# Edits to a minibinder against a CheW-like domain

An aspartate, paired with arginines of the starting binder, stood out among the many nonpolar side chains at the site. It belonged to a loop of the target, a CheW-like domain-containing protein from Gammaproteobacteria, and the binder was a three-helix protein of 69 residues.

Target sequence: MSNSSEELYSLLVPIAGARLIVPRVCVAEVTGLGQLHLTEYGPEWLTGSVGWKGREVPLLSFEAVCGNETPDIVSRTRAVIFHGSHPQGGAFFAILSQGLPQLVRINREVVGPDESRDWPADAPILCRIRMVNEYPLVPDLQRLEEMLAMALNHGV

Starting binder: MTEEERARQFWRNAQIIFIFFLFGWDVARKAMKRRRRRNGEEDEEEDEEELEEVFEELFELFLEFDERR

Modelled complex:
Amino acid sequence: MSNSSEELYSLLVPIAGARLIVPRVCVAEVTGLGQLHLTEYGPEWLTGSVGWKGREVPLLSFEAVCGNETPDIVSRTRAVIFHGSHPQGGAFFAILSQGLPQLVRINREVVGPDESRDWPADAPILCRIRMVNEYPLVPDLQRLEEMLAMALNHGV
Amino acid sequence: MTEEERARQFWRNAQIIFIFFLFGWDVARKAMKRRRRRNGEEDEEEDEEELEEVFEELFELFLEFDERR
């Protein structure tokens, strides 16, 4: 039998004006912002940090990375904690989410790449996926970590 | 390679493996080239057959992690 029917678990992460999609394996946890520490210094996209399991995890806004305004933090706002992959970076990093991410199971039979639309060339996006009625973006998590490492190491 | 270095390498590649599983090698290759160009890295000609075999092996590991999470 073909393996084409295999499914992968993914998270649809709501952000202002769009949805991101990431493999579940990349996500350590989705948590609230009860231990949020806003930064007064650094680039606009670096919101601050969130306390999680005794750690201070750097927190960014994907909207602001793309040049938009960081959304207000409200009761529905969450932090999506990702495993860090950067050789010089921390063990974890986080992205603001405008609500609870949805867990979805997807396979190649029901999704396809969306090549009909562009996105900004310098945006940290690997591709767009066509689903039934949505076109979520696959963020370049590696690029986000590089941006974090540069911002946290240089202090400007 | 240490366990920590192996885990970081896995998560570093996880999104490309995800794209490879969903859409195949041609789309995954384009995503890798876009990432390399954004990072200012040189394009290198690589043995596509060898790279495809590596991603197929990493995909099996990806499935093991996906089931455990």
């Amino acid at each position: 039998m073909s393996n084409s029917s295999e499914e992968l678990y993914s998270l649809l992460v709501p952000i202002a004006g769009a949805r991101l999609i990431v493999p579940r394996v990349c996500v350590a946890e989705v948590t609230g912002l009860g231990q949020l520490h806003l930064t007064e210094y650094g680039p606009e996209w670096l919101t601050g940090s969130v306390g999680w399991k005794g750690r201070e995890v750097p927190l960014l806004s994907f909207e602001a990375v793309c040049g938009n305004e960081t959304p207000d933090i409200v009761s529905r706002t969450r932090a999506v904690i990702f495993h860090g992959s950067h050789p010089q970076g921390g063990a974890f990093f986080a992205i603001l989410s405008q609500g609870l991410p949805q867990l979805v199971r997807i396979n190649r039979e029901v999704v396809g790449p969306d090549e009909s639309r562009d996105w900004p060339a310098d945006a940290p996006i690997l591709c767009r996926i066509r689903m039934v009625n949505e076109y979520p973006l696959v963020p370049d998590l590696q690029r986000l970590e590089e941006m974090l490492a540069m911002a946290l190491n240089h202090g400007v | 390679m240490t366990e920590e270095e192996r885990a970081r390498q896995f998560w570093r590649n996880a999104q490309i493996i995800f794209i490879f599983f969903l859409f195949g090698w041609d789309v995954a290759r384009k995503a890798m080239k876009r990432r390399r160009r954004r990072n200012g890295e040189e394009d290198e000609e690589e043995d596509e057959e060898e790279l495809e075999e590596v991603f197929e092996e990493l995909f099996e590991l990806f499935l093991e992690f996906d089931e455990r999470r």

All structures and effects were computed, not measured, by comparing predicted interfaces. Each variant was made from, and judged against, the template, meaning the best design up to that point.

1. The first variant had leucine in place of Phe59, a helix 3 residue that only grazed the target's Glu6. The predicted gain was large, and this variant became the template. Leu59 made no lasting target contact, although the binder's Gln15 and Phe18 now reached the target's Val138. The effect may have been indirect, through the packing of the helices.

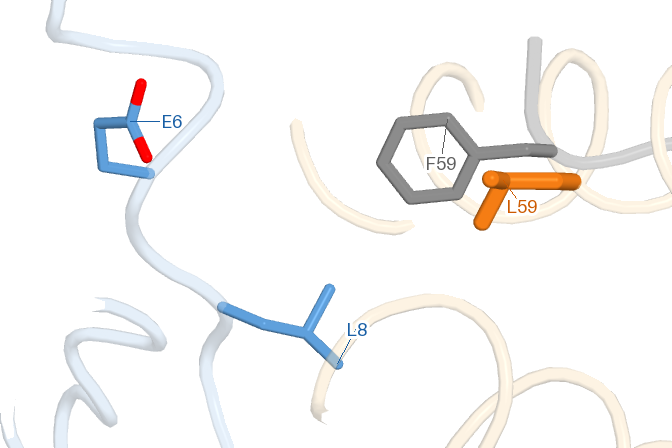
Leucine (orange) in place of Phe59 (gray), with the target's Glu6 and Leu8 in blue. Dashes in these pictures mark polar contacts in a single prediction; a bond that most other predictions lack is treated as absent in the text.

2. Asparagine was put in place of Phe21, which lay in helix 1 against the target's Ser5 to Leu8 and Arg108, and hydrogen-bonded to Arg108 through its backbone. Predicted binding was far weaker. No reliable placement of the binder emerged, probably because a small polar amide could not replace the ring's broad packing surface.

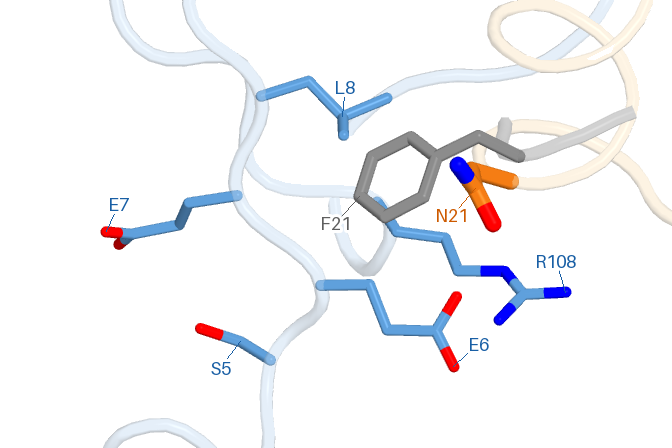
Asparagine in place of Phe21, with target residues Ser5 to Leu8 and Arg108.

3. With leucine in place of Trp11, helix 1 gave up a ring that rested on the target's Val25 and His83. Predicted binding was essentially unchanged, and the edit was not kept. Leu11 still touched His83, which suggested that the bulk of the indole was dispensable.

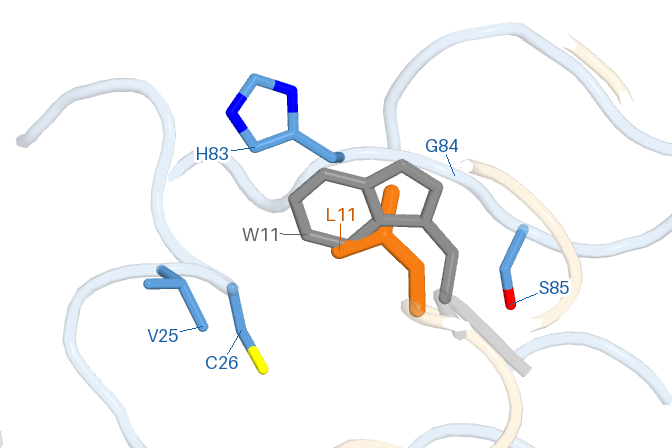
Leucine in place of Trp11, with the target's Val25, His83 and their neighbors.

4. Phe23 of helix 1 covered a target loop patch formed by Val111, Gly112, Pro113 and Ile129. Leucine in place of Phe23 was predicted to impair binding. It left that patch and touched the target's Cys127 instead, so the flat shape and reach of the ring seemed to matter beyond hydrophobicity.

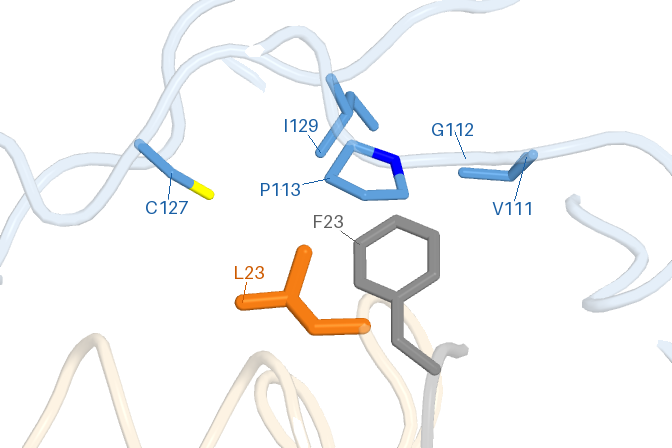
Leucine in place of Phe23, with the target's Val111 to Pro113, Cys127 and Ile129.

5. This variant combined leucine in place of Trp11 with tryptophan in place of Phe18, which sat in helix 1 among the target's Leu8, Ile21, Val22, Pro23 and Val138. The predicted effect was negative. Trp18 reached the target's Ile106 and Ile129 and hydrogen-bonded to Ser10, but the binder's Gln15 and Ile19 lost Val138. Since Leu11 alone had been neutral, the larger ring was the likelier cause, perhaps by crowding the pocket.

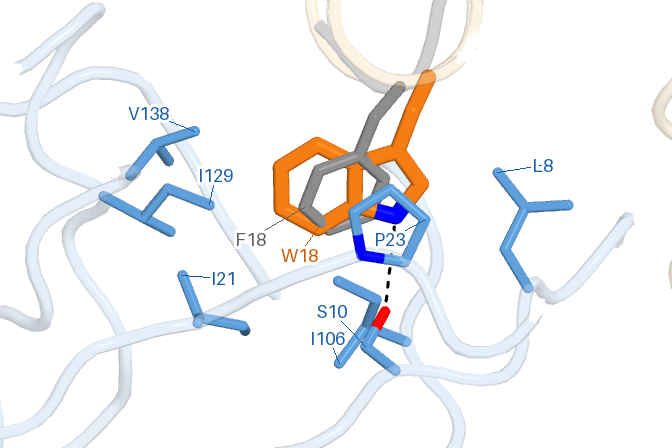
Tryptophan in place of Phe18, with target residues including Leu8, Ser10, Ile21 and Val138.

6. Proline was introduced in place of Trp25, a helix 2 residue with no stable target contact. The result was a predicted loss. Pro25 made no such contact either, while the binder's Gln15 and Phe18 left the target's Val138. Proline lacks a backbone amide hydrogen and may have disturbed the helix, or the binder may have needed the indole for its own packing.

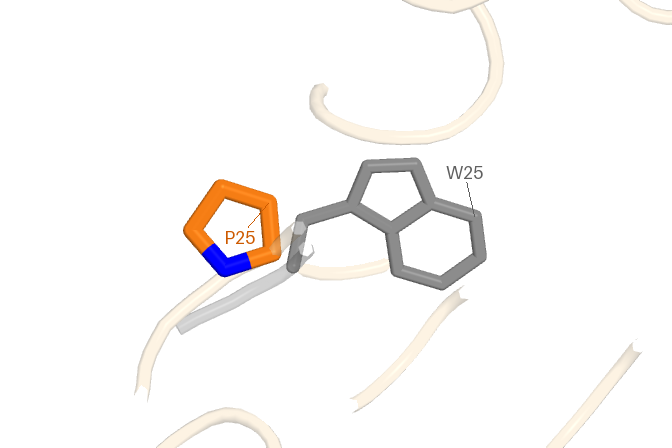
Proline in place of Trp25, with no target residue close enough to be drawn.

7. Glycine in place of Ala31 removed a helix 2 methyl group that just brushed the target's Leu126. Predicted binding was weaker. The binder shifted, and its Ile16 lost contact with Leu126. Glycine favors helices less than alanine does, so a looser helix 2 was a plausible cause.

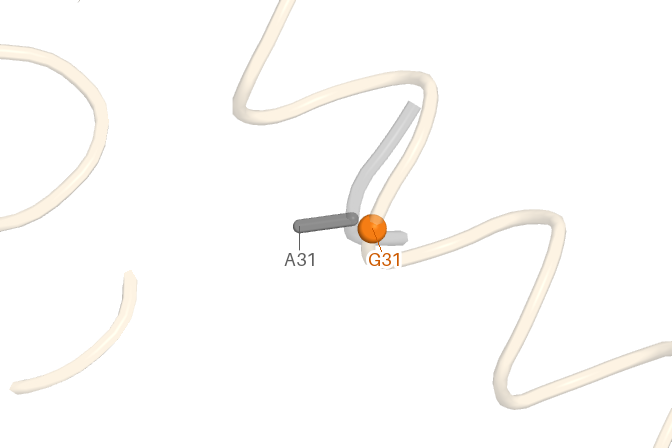
Glycine in place of Ala31, with the old binder laid onto the new pose and no target residue near enough to show.

8. Tyrosine in place of Phe65 added a hydroxyl to a helix 3 ring that leaned on the target's Val25. The predicted effect was neutral, and the template stood. Tyr65 only skimmed Val25, hinting that close ring packing there contributed little.

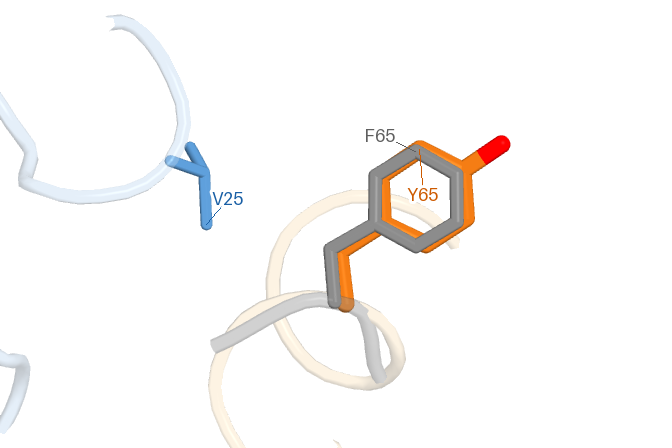
Tyrosine in place of Phe65, beside the target's Val25.

9. Helix 1 received lysine in place of Gln15 and methionine in place of Ile16. Gln15 had touched the target's Leu126, Val138 and Leu141 and hydrogen-bonded to the backbone of Pro139, while Ile16 had touched Leu126. Together the edits were predicted to weaken binding greatly, and the binder's position became uncertain. Burying a charge among nonpolar residues could account for this, but neither edit was tested alone.

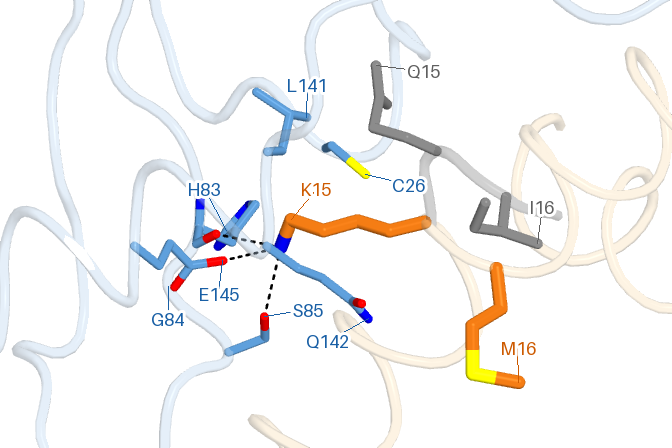
Lysine in place of Gln15 and methionine in place of Ile16, with target residues including His83, Leu141 and Gln142.

10. Glutamate in place of Trp11 was paired with arginine in place of Leu22, also in helix 1. Trp11 had contacted the target's Val25 and His83, and Leu22 its Ile106 and Arg108. A large predicted loss followed, with no dependable model of the complex. Both edits put charges at nonpolar contacts, and Arg22 might have been repelled by the target's Arg108, though their effects could not be separated.

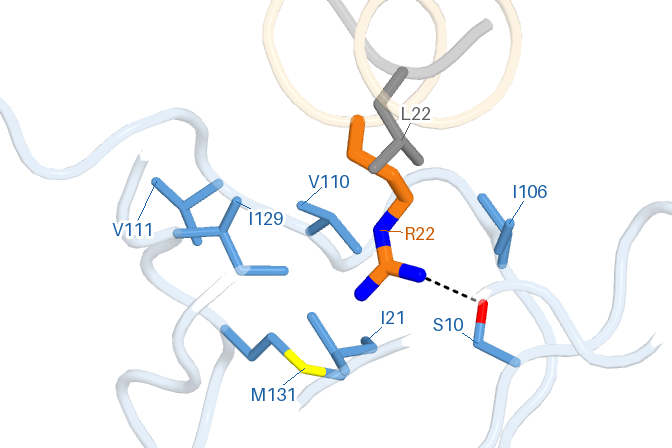
Arginine in place of Leu22, with target residues including Ile21, Ile106, Val111 and Ile129.

11. Arg34 of helix 2 hydrogen-bonded to the backbone of the target's Leu126. Asparagine in place of Arg34 was predicted to weaken binding. Asn34 held no persistent target contact, presumably because it was too short to span the gap.

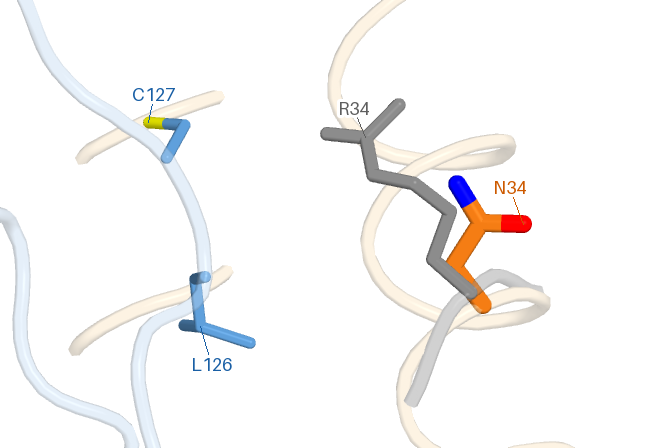
Asparagine in place of Arg34, with the target's Leu126 and Cys127.

12. Arginine was tried in place of Phe23, the ring on the target's Val111 to Pro113 and Ile129. The predicted effect was negative. The binder moved, and Arg23, like leucine earlier, touched the target's Cys127 instead of the patch. A flexible, charged chain apparently could not stand in for the ring.

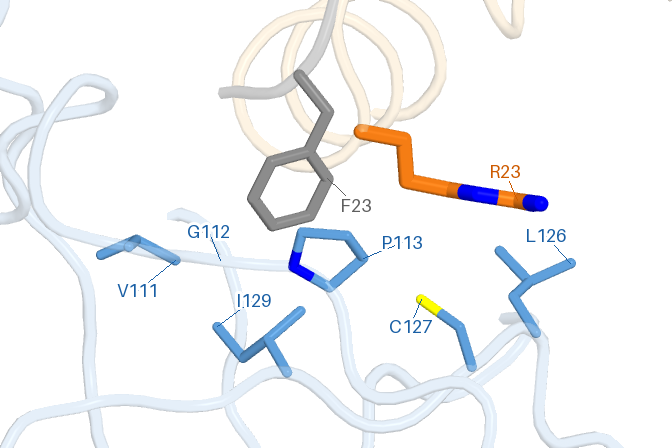
Arginine in place of Phe23, with target residues including Val111, Pro113, Cys127 and Ile129.

13. Isoleucine in place of Phe62 altered a helix 3 residue that bridged the target's Leu8, Pro23 and Val25. This edit was predicted to impair binding. Ile62 retained only Leu8, so the shorter, branched side chain probably left part of this nonpolar surface uncovered.

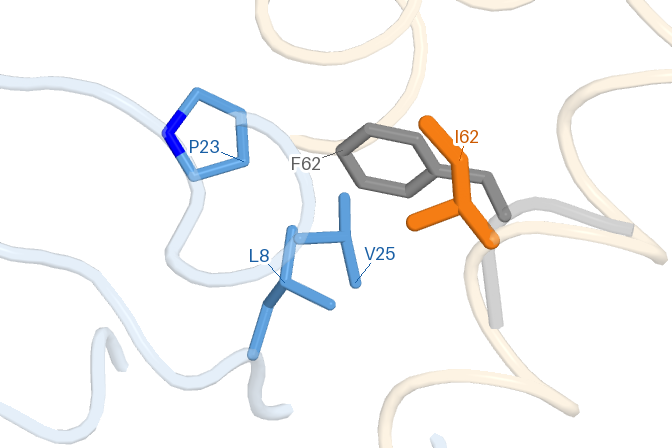
Isoleucine in place of Phe62, with the target's Leu8, Pro23 and Val25.

14. Tyrosine was placed in helix 2 in place of Arg35, which lay against the target's Leu126, formed a salt bridge with Asp140 and hydrogen-bonded to Gln142. Predicted binding was weaker. Tyr35 merely rested against Gln142, and the loss of the charge pair was the likely reason.

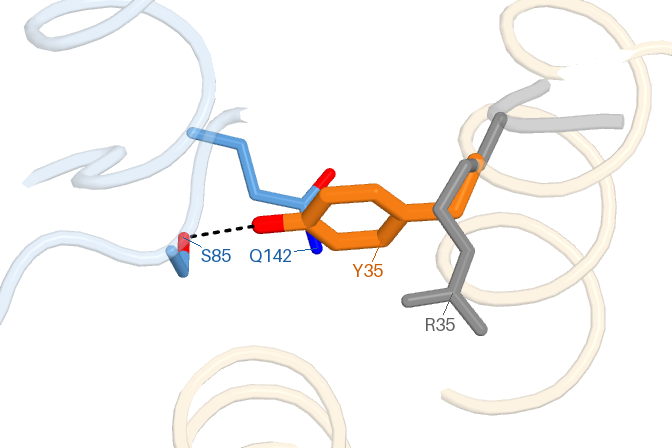
Tyrosine in place of Arg35, with the old binder laid onto the new pose and the target's Ser85 and Gln142 drawn.

15. Tyrosine in place of Phe18 and asparagine in place of Phe23 changed the rings in the target's Ile21 pocket and on its Pro113 patch. The predicted effect was strongly negative. Tyr18 hydrogen-bonded to the target's Ser10 but lost Ile21 and Val138, and Asn23 kept only Pro113. The new hydrogen bond apparently did not repay the combined loss of nonpolar packing.

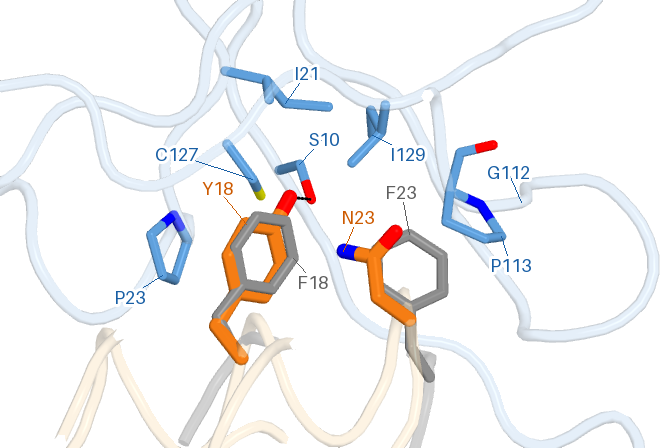
Tyrosine in place of Phe18 and asparagine in place of Phe23, with target residues including Ser10, Ile21, Pro113 and Ile129.

16. Leucine in place of Trp11 returned, now with alanine in place of Phe65. Both old rings had touched the target's Val25, and Trp11 also its His83. The pair was predicted to improve binding, and this variant became the template. Ala65 still met Val25, Leu11 lightly touched the target's His83 to Ser85, and the binder's Arg69 gained contact with the target's Arg24. Less bulk may have let the binder settle closer. Leu11 alone had been neutral, which pointed to Ala65 or to the combination.

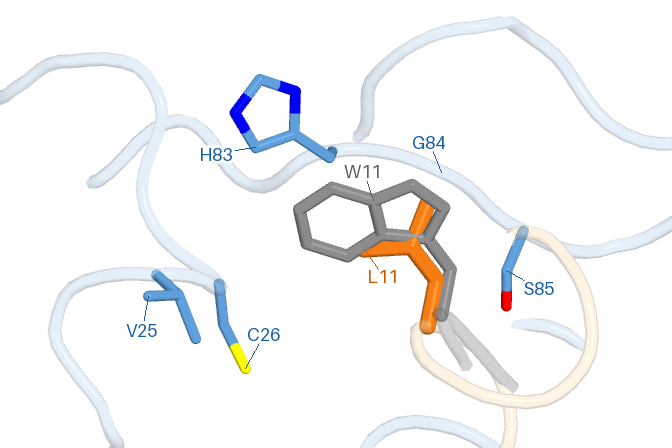
Leucine in place of Trp11, with the target's Val25, Cys26 and His83 to Ser85.

17. Tryptophan in place of Phe23, on the target's Pro113 patch, was combined with serine in place of Asp66. That helix 3 aspartate had touched the target's Leu8 and Tyr9, bonding to the Tyr9 backbone and, through its own backbone, to Arg24. Predicted binding was much weaker, and no trustworthy pose was found. An oversized ring, lost hydrogen bonding or both may have been responsible.

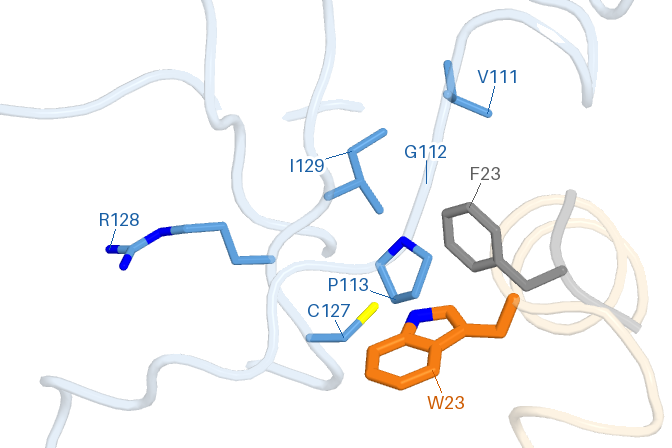
Tryptophan in place of Phe23, with target residues including Val111 to Pro113 and Ile129.

18. This variant carried arginine in place of Glu67 and glutamine in place of Arg69. Glu67, in helix 3, had hydrogen-bonded to the target's Ser4. The terminal Arg69 had lain against the target's Arg24, making a backbone hydrogen bond but bringing like charges together. The edits were predicted to strengthen binding, and both were kept. Arg67 had no settled target contact, while Gln69 packed against the target's Arg24 and Val25. Relief of repulsion was a reasonable explanation, although neither edit was isolated.

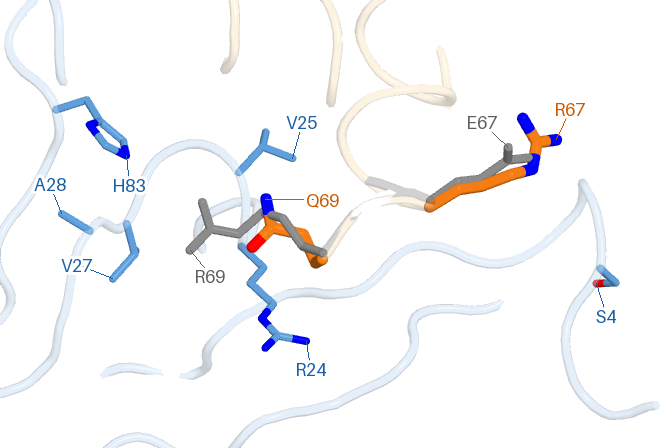
Glutamine in place of Arg69 and arginine in place of Glu67, with target residues including Ser4, Arg24 and Val25.

Variant 18 was the best design overall, differing from the start by Leu11, Leu59, Ala65, Arg67 and Gln69. Its interface was modelled with confidence, and its predicted binding was far stronger than that of the starting binder.

Final binder: MTEEERARQFLRNAQIIFIFFLFGWDVARKAMKRRRRRNGEEDEEEDEEELEEVFEELLELFLEADRRQ

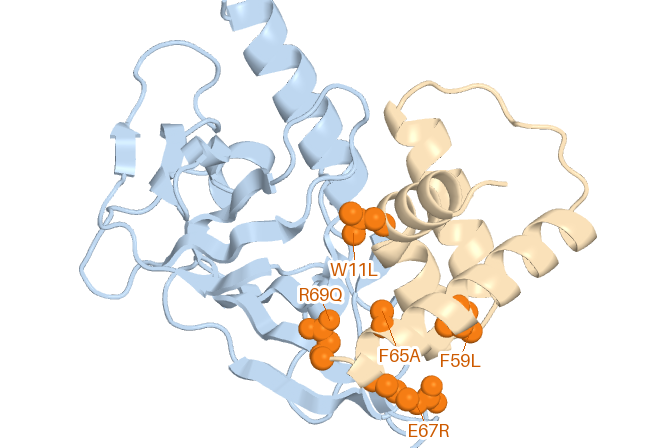
The final complex, with the target pale blue, the binder pale orange and the side chains that differ from the start as orange spheres.

The predictions favored a nonpolar interface built on the binder's phenylalanines: Phe18 in the target's Ile21 and Val138 pocket, Phe21 against Leu8 and Arg108, Phe23 on the Pro113 patch, and Phe62 across Leu8, Pro23 and Val25. They also favored long, basic side chains at binder positions 34 and 35, reaching the target's Leu126 backbone and Asp140. The binder's Gln15, Ile16, Leu22 and Asp66 appeared worth keeping, though each was changed only alongside another edit.

Less bulk was preferred at binder position 59 and at 11 and 65 together, and a neutral residue near the target's Arg24 appeared suitable. The predictions argued against resizing the central rings, putting polar or charged groups on the nonpolar patches, and placing proline at position 25 or glycine at position 31 of helix 2.